# Side-chain changes in a nanobody against a luciferase domain-containing protein

The target is a luciferase domain-containing protein from unclassified Candidatus Rokubacteria.

Target sequence: MAARLNEALGGWSGVRITPMFGRWGYFVGETLFACFPLKEKERDLWIRLSTDDQARALRGGRIRPHRRFARRGWVELDVEAPEDVSRALAWLRRAHALASRTARIDEHKEA

Starting nanobody sequence: EVQLVESGGGLVQAGGSLRLSCVASGITIEDHYLAWYRQPPGNERDWVATIYGSRALYADSVKGRFTVSRDNAKNTLYLQMNSLEPEDTATYYCWDFMFPIWGQGTLVTVSS

Folding the sequences together gives this model.
């Protein structure tokens, strides 16, 4: 499933895909917006969402609050099959948009 | 309420050493993905090192010279910088990926 995620996200504006201590990290600039296990047997996709998007995502019952960083907008979604990737992409686009806004702000930090 | 505050920057001669500190408040940094970045004058912010648990990764330009570490009891991230070069001159920032949050930075100037 990691290969499918990497292929799908690889063409998105400003996205870098880099290994991060046993996970693929998905970045815009220096802003991490998602990560997914390198090992095929692990399946928990982490996604950082705005407060409003997080609330919407959690209502569906397929997405759970992140075990440690829920208060920072992080959620967990299991990706085990191709249809799970398709469902995740909608939320990943929201996370990518949020990260892109954050990265532009950081670029203009200090003249 | 949550802050990362860097310190330990200053003027040092080439070949010298400095230890930077990043003190976190309002959060516990144990099990966080934490990093050091630096911004040379007039340039973009560059990645320096990342730590998670006991594992660390380094940019090629600093490998063997810099060591990132963490003291969970003091809620502090460190960067030990040895064999400093003028090219290491930058404002150094600590970064928590999962918040995310930047510190305010500490200036390191390496003179020849």
């Amino acid at each position: 499933m990691a290969a499918r995620l990497n292929e799908a996200l690889g063409g998105w504006s400003g996205v870098r895909i880099t290994p991060m201590f046993g996970r693929w990290g998905y970045f815009v600039g220096e802003t991490l917006f998602a990560c997914f296990p390198l090992k095929e047997k692990e399946r928990d996709l982490w996604i950082r969402l705005s407060t409003d998007d997080q609330a919407r995502a959690l209502r569906g019952g397929r997405i759970r609050p992140h075990r440690r960083f829920a208060r920072r907008g992080w959620v967990e979604l299991d990706v085990e099959a191709p249809e799970d990737v398709s469902r995740a992409l909608a939320w990943l686009r929201r996370a990518h948009a949020l990260a892109s806004r954050t990265a532009r702000i950081d670029e203009h930090k200090e003249a | 309420e949550v802050q990362l505050v860097e310190s330990g920057g200053g003027l040092v001669q080439a070949g010298g050493s400095l230890r930077l500190s990043c003190v976190a408040s309002g959060i516990t940094i144990e099990d966080h993905y934490l990093a050091w970045y630096r911004q040379p004058p007039g340039n973009e912010r560059d990645w320096v090192a990342t730590i998670y648990g006991s594992r660390a990764l380094y940019a090629d330009s600093v490998k063997g010279r810099f060591t990132v570490s963490r003291d969970n009891a003091k809620n502090t991230l460190y960067l030990q910088m040895n064999s400093l070069e003028p090219e290491d001159t930058a404002t150094y920032y600590c970064w928590d990926f999962m918040f995310p949050i930047w510190g305010q930075g500490t200036l390191v100037t390496v003179s020849s």

All structures and binding outcomes here are computed predictions, not experimental measurements.

## F to D at position 97

The first candidate replaces the binder's F97, a CDR3 residue resting against target F27, with aspartate. The variant's engagement with the target likely fades sharply. No reliable binding arrangement emerges, plausibly because burying a charge against an aromatic surface is costly.

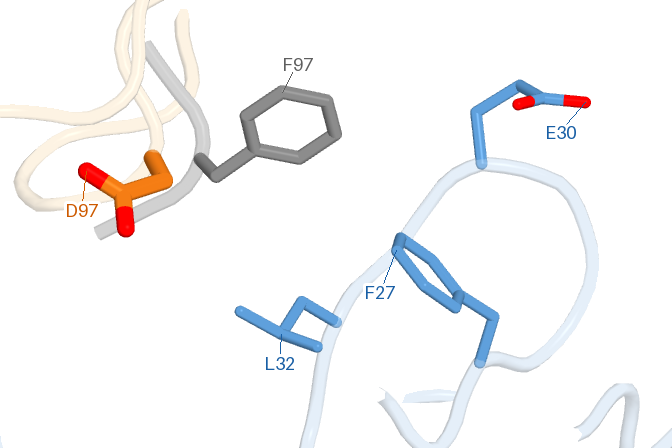
F to D at position 97, overlaid on the earlier pose, with the old side chain gray, the new one orange and target F27, E30 and L32 blue. Only one of the repeated predictions is pictured each time, with dashes for its possible hydrogen bonds; the text counts only contacts that most of the models share.

## F to I at position 97

The same phenylalanine beside target F27 now becomes isoleucine. In the predictions, this appears to boost binding greatly, and the candidate becomes the baseline for subsequent changes. I97 touches both target F27 and L32, and binder M98 reaches target H66, although binder Y37 loses its hydrogen bond to target E30. A compact, branched hydrocarbon may fit this patch better than a flat ring.

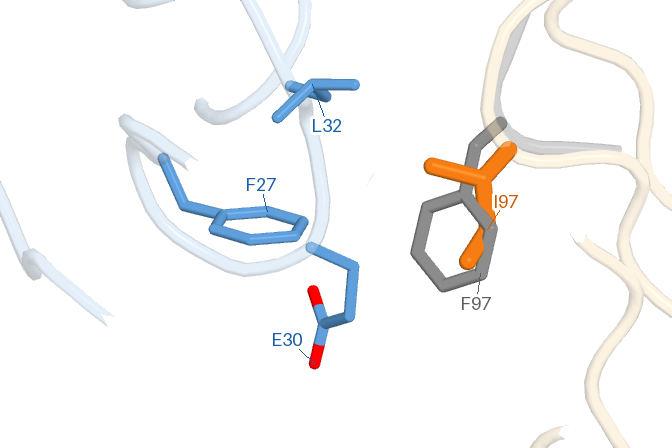
F to I at position 97, with target F27, E30 and L32.

## H to N at position 32, Y to L at 33

In CDR1, H32 lies against target F69, and Y33 against target M20 and F21. Introduced together, asparagine and leucine give a predicted affinity that is severely compromised. The binder cannot be placed with confidence; losing either ring, or both, could be responsible.

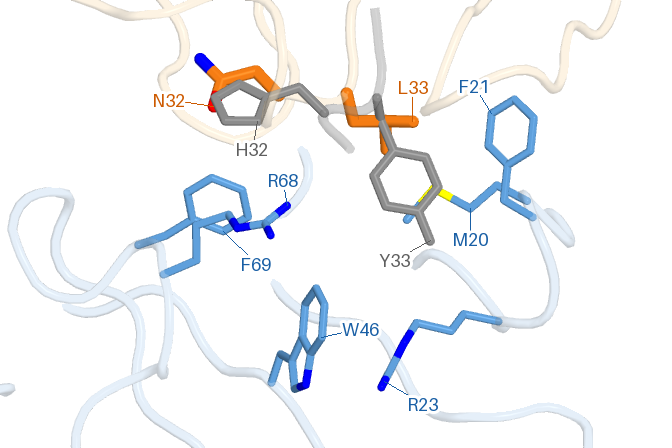
H to N at position 32 and Y to L at 33, with target M20, F21 and F69.

## H to F at position 32

Here only H32, the partner of target F69, changes, to phenylalanine. Relative to the baseline, this seems to strongly disfavor complex formation. There is no dependable pose to inspect, but a ring alone looks insufficient: histidine's smaller size or polar nitrogens may matter.

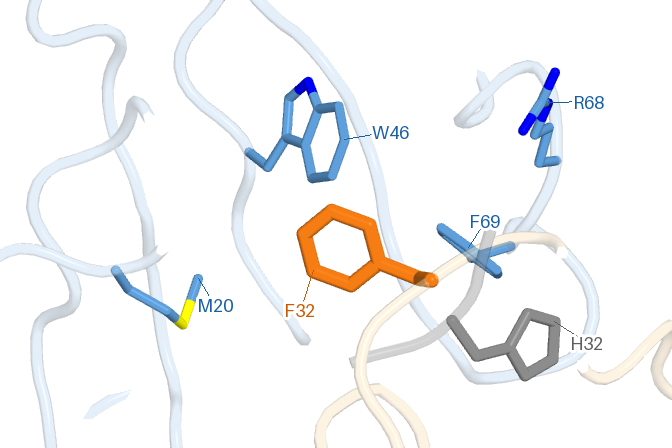
H to F at position 32, with target R68 and F69.

## I to T at position 97

Threonine replaces the isoleucine touching target F27 and L32. This variant's engagement likely weakens. T97 keeps only L32, and binder M98 leaves target H66. New contacts elsewhere, with target R71 and E30, apparently do not offset a smaller, more polar residue in this hydrophobic patch.

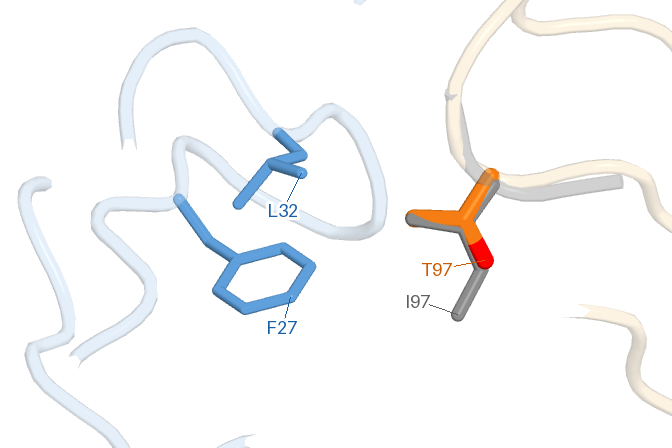
I to T at position 97, with target F27 and L32.

## L to Q at position 57, F to W at 99

L57 in CDR2 touches target F21, while F99 in CDR3 lies along target R72 and hydrogen-bonds to it through the backbone. As modelled, glutamine and tryptophan appear to boost binding, and both carry forward. The earlier contacts persist, and W99 adds target F69. The larger ring may help, but its effect cannot be separated from that of Q57.

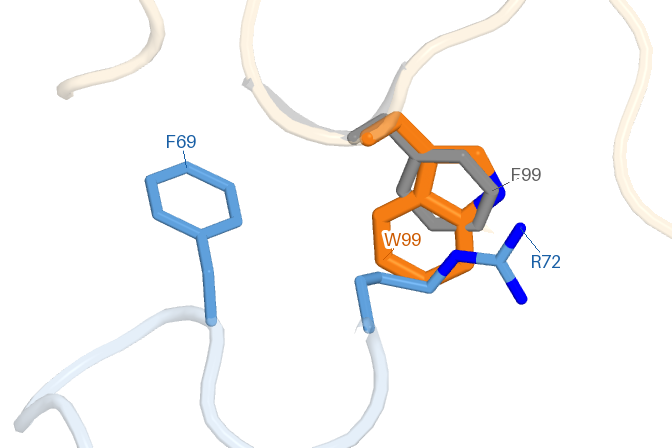
F to W at position 99, with target F69 and R72.

## R to N at position 55, A to G at 56, W to Y at 99

Binder R55 touches target F21 and hydrogen-bonds to its backbone, A56 grazes that residue, and W99 contacts target F69 and R72. Asparagine, glycine and tyrosine in their places give a computed affinity that is improved, and all three enter the baseline.

N55 still touches F21 but without the hydrogen bond, G56 remains peripheral, and Y99 keeps both interactions with R72 while losing F69. These contacts do not explain the gain, though asparagine and glycine might ease the CDR2 turn.

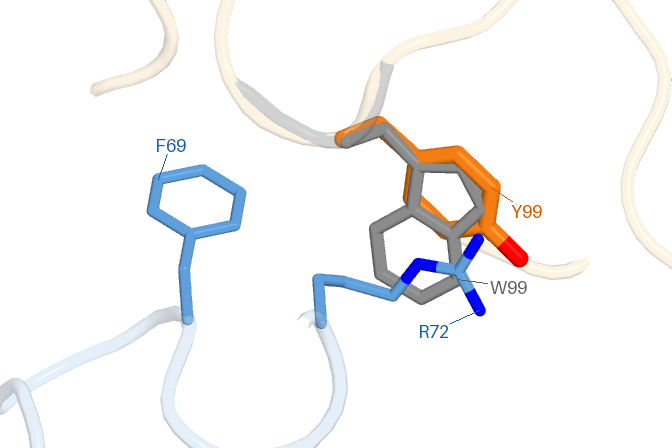
W to Y at position 99, with target F69 and R72.

## D to E at position 31, I to T at 97

This candidate lengthens CDR1's D31, which forms a salt bridge with target R68, and substitutes threonine for I97, which now rests only on target L32. Against the baseline, the pair seems to disfavor complex formation heavily. Both residues still touch their partners, but the salt bridge disappears. That loss may compound the penalty seen earlier with threonine alone.

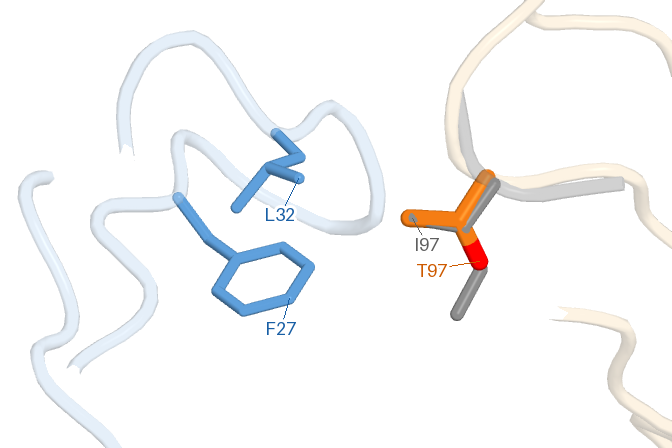
I to T at position 97, with target F27 and L32.

## N to G at position 55, I to L at 97

Glycine replaces N55 beside target F21, and leucine replaces I97 beside target L32. Engagement likely falls steeply. G55 scarcely reaches F21, whereas L97 spreads across target M20, F27 and L32. Binder W102 gains a hydrogen bond to target D106, but Y99 loses its bond to target R72 and M98 leaves target H66. Leucine's different branching may displace CDR3, although the glycine could also contribute.

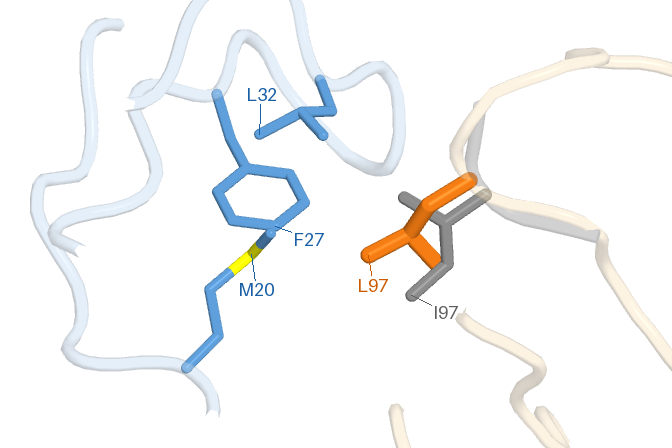
I to L at position 97, with target M20, F27 and L32.

## M to I at position 98, Y to F at 99, P to E at 100

In CDR3, M98 nestles among target W46, H66, F69 and W74, while Y99 meets target R72 and P100 meets target R48. In the calculations, changing all three appears to compromise binding badly. I98 loses W46 and H66, F99 adds target R71, and E100 forms a salt bridge with R48. The new charge pair may not repay the loss of methionine's flexible reach into the aromatic pocket.

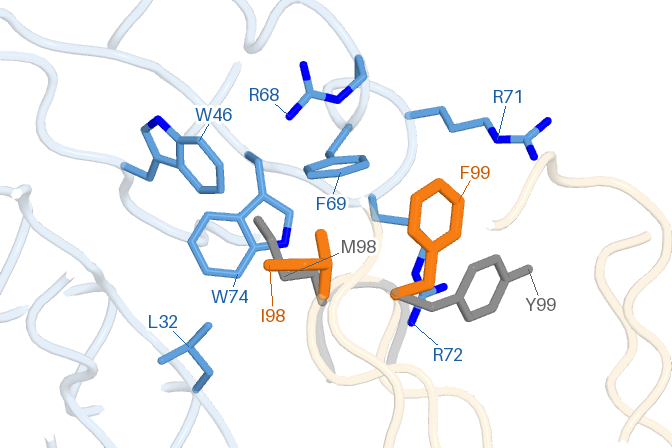
M to I at position 98 and Y to F at 99, with target W46, F69, R71, R72 and W74.

## H to D at position 32, M to Q at 98, Y to W at 99

These changes affect binder H32 on target F69, M98 in the aromatic pocket and Y99 on target R72. Together they give a predicted affinity that is greatly reduced. No trustworthy pose results. Since tryptophan was accommodated at 99 before, suspicion falls on the polar replacements facing aromatic surfaces.

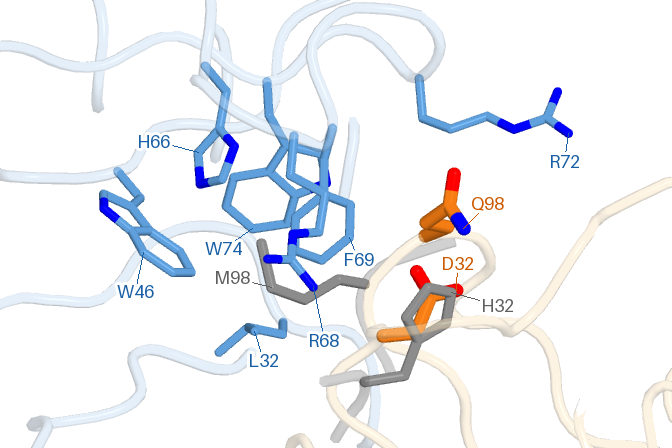
M to Q at position 98 and H to D at 32, with target W46, H66, F69 and W74.

## G to S at position 56, Q to I at 57, I to F at 97

Binder G56 skirts target F21, Q57 touches it, and I97 contacts target L32. Compared with the baseline, serine, isoleucine and phenylalanine seem to disfavor the complex markedly. The CDR2 contacts look similar, but F97 trades L32 for target F27, and binder M98 loses target H66. Undoing the earlier gain at 97 probably accounts for at least part of the decline.

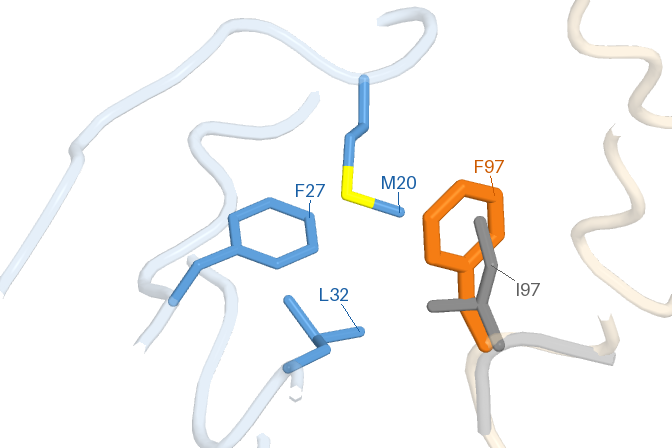
I to F at position 97, with target M20, F27 and L32.

## D to E at position 31, H to S at 32, Y to V at 52

Binder D31 pairs with target R68, H32 meets target F69, and Y52 in CDR2 meets target F21. With all three changed, engagement likely drops substantially. E31 lacks the salt bridge, S32 hardly reaches F69, and V52 retains F21. CDR3 also loses contacts with target E30, R48 and H66, suggesting that the disturbance spreads across the interface.

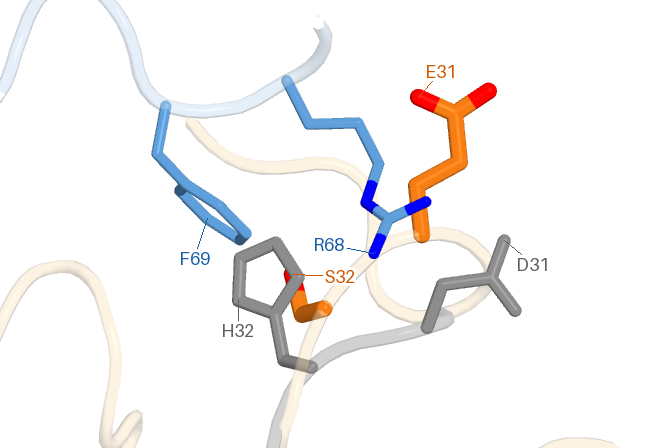
D to E at position 31 and H to S at 32, with target R68 and F69.

## T to F at position 50, G to R at 56

Two CDR2 residues grow larger: T50, which touches target F21, and G56, which only brushes it. In the model, this appears to compromise binding severely. Their contacts stay alike, while binder Y33 gains a hydrogen bond to the backbone of target M20 and binder W95 loses one to that of target E30. Added bulk may shift the binder, or the turn may need glycine.

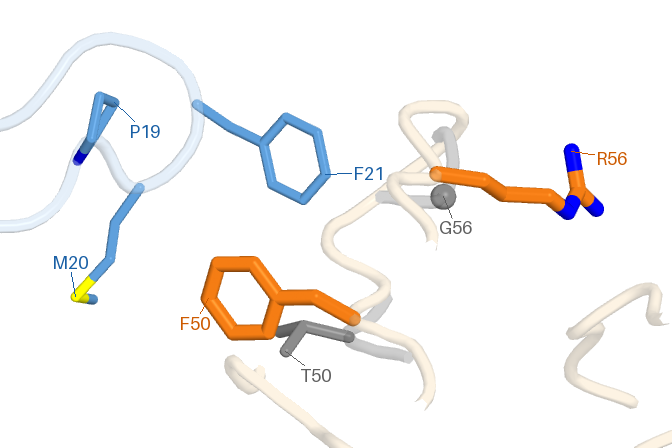
T to F at position 50 and G to R at 56, with target P19, M20 and F21.

## Y to I at position 33, T to Q at 50, P to V at 100

Binder Y33 covers target M20 and F21, T50 also touches F21, and P100 touches target R48. Isoleucine, glutamine and valine give an expected affinity that is lower. Each keeps its predecessor's partners, while binder Y99 gains target F69 and M98 loses target H66. The contacts leave the cause unclear.

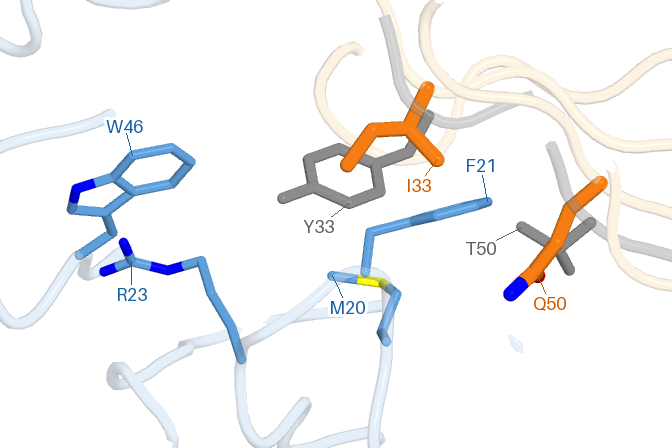
Y to I at position 33 and T to Q at 50, with target M20 and F21.

## Y to V at position 33

Valine alone replaces the tyrosine spanning target M20 and F21. Relative to the baseline, this seems to strongly disfavor complex formation. V33 retains only F21, suggesting that it is too short to bridge the two.

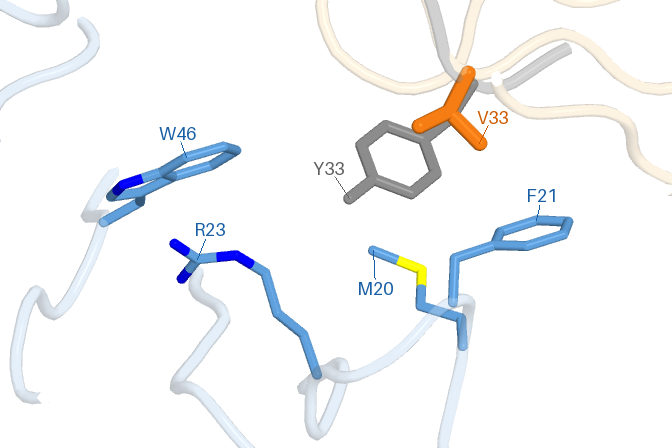
Y to V at position 33, with target M20 and F21.

## The final design and what the predictions favor

The best design is the seventh candidate, predicted to bind far better than the start. It carries R to N at position 55, A to G at 56, L to Q at 57, F to I at 97 and F to Y at 99.

Final sequence: EVQLVESGGGLVQAGGSLRLSCVASGITIEDHYLAWYRQPPGNERDWVATIYGSNGQYADSVKGRFTVSRDNAKNTLYLQMNSLEPEDTATYYCWDIMYPIWGQGTLVTVSS

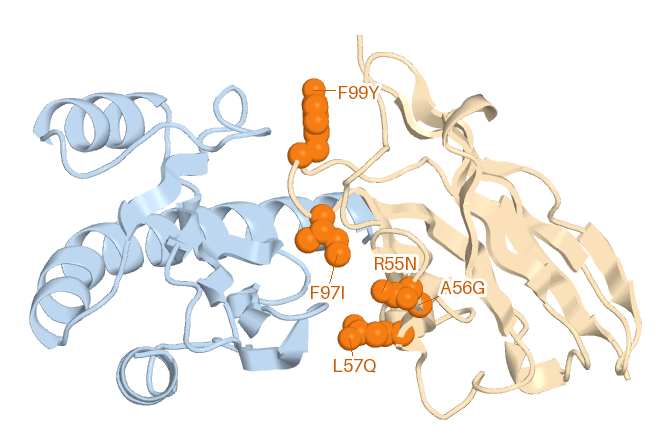
The final complex, with the target pale blue, the binder pale orange and side chains differing from the start as orange spheres.

The predictions favor a CDR3 with isoleucine at 97 against target L32, methionine at 98 in the target's aromatic pocket, and an aromatic residue at 99 along target R72. In CDR1, they favor aspartate at 31 paired with target R68, histidine at 32 on target F69, and tyrosine at 33 across target M20 and F21. Around F21, the preferred CDR2 combines T50 and Y52 with N55, G56 and Q57. Only the preferences at 32, 33 and 97 rest on isolated changes.

They disfavor charge, polarity or a phenyl ring at 97, phenylalanine at 32 and a short side chain at 33. Less certainly, they discourage lengthening 31, replacing methionine at 98 and adding bulk at 50 and 56. Throughout, side-chain fit appears to matter more than simply adding contacts.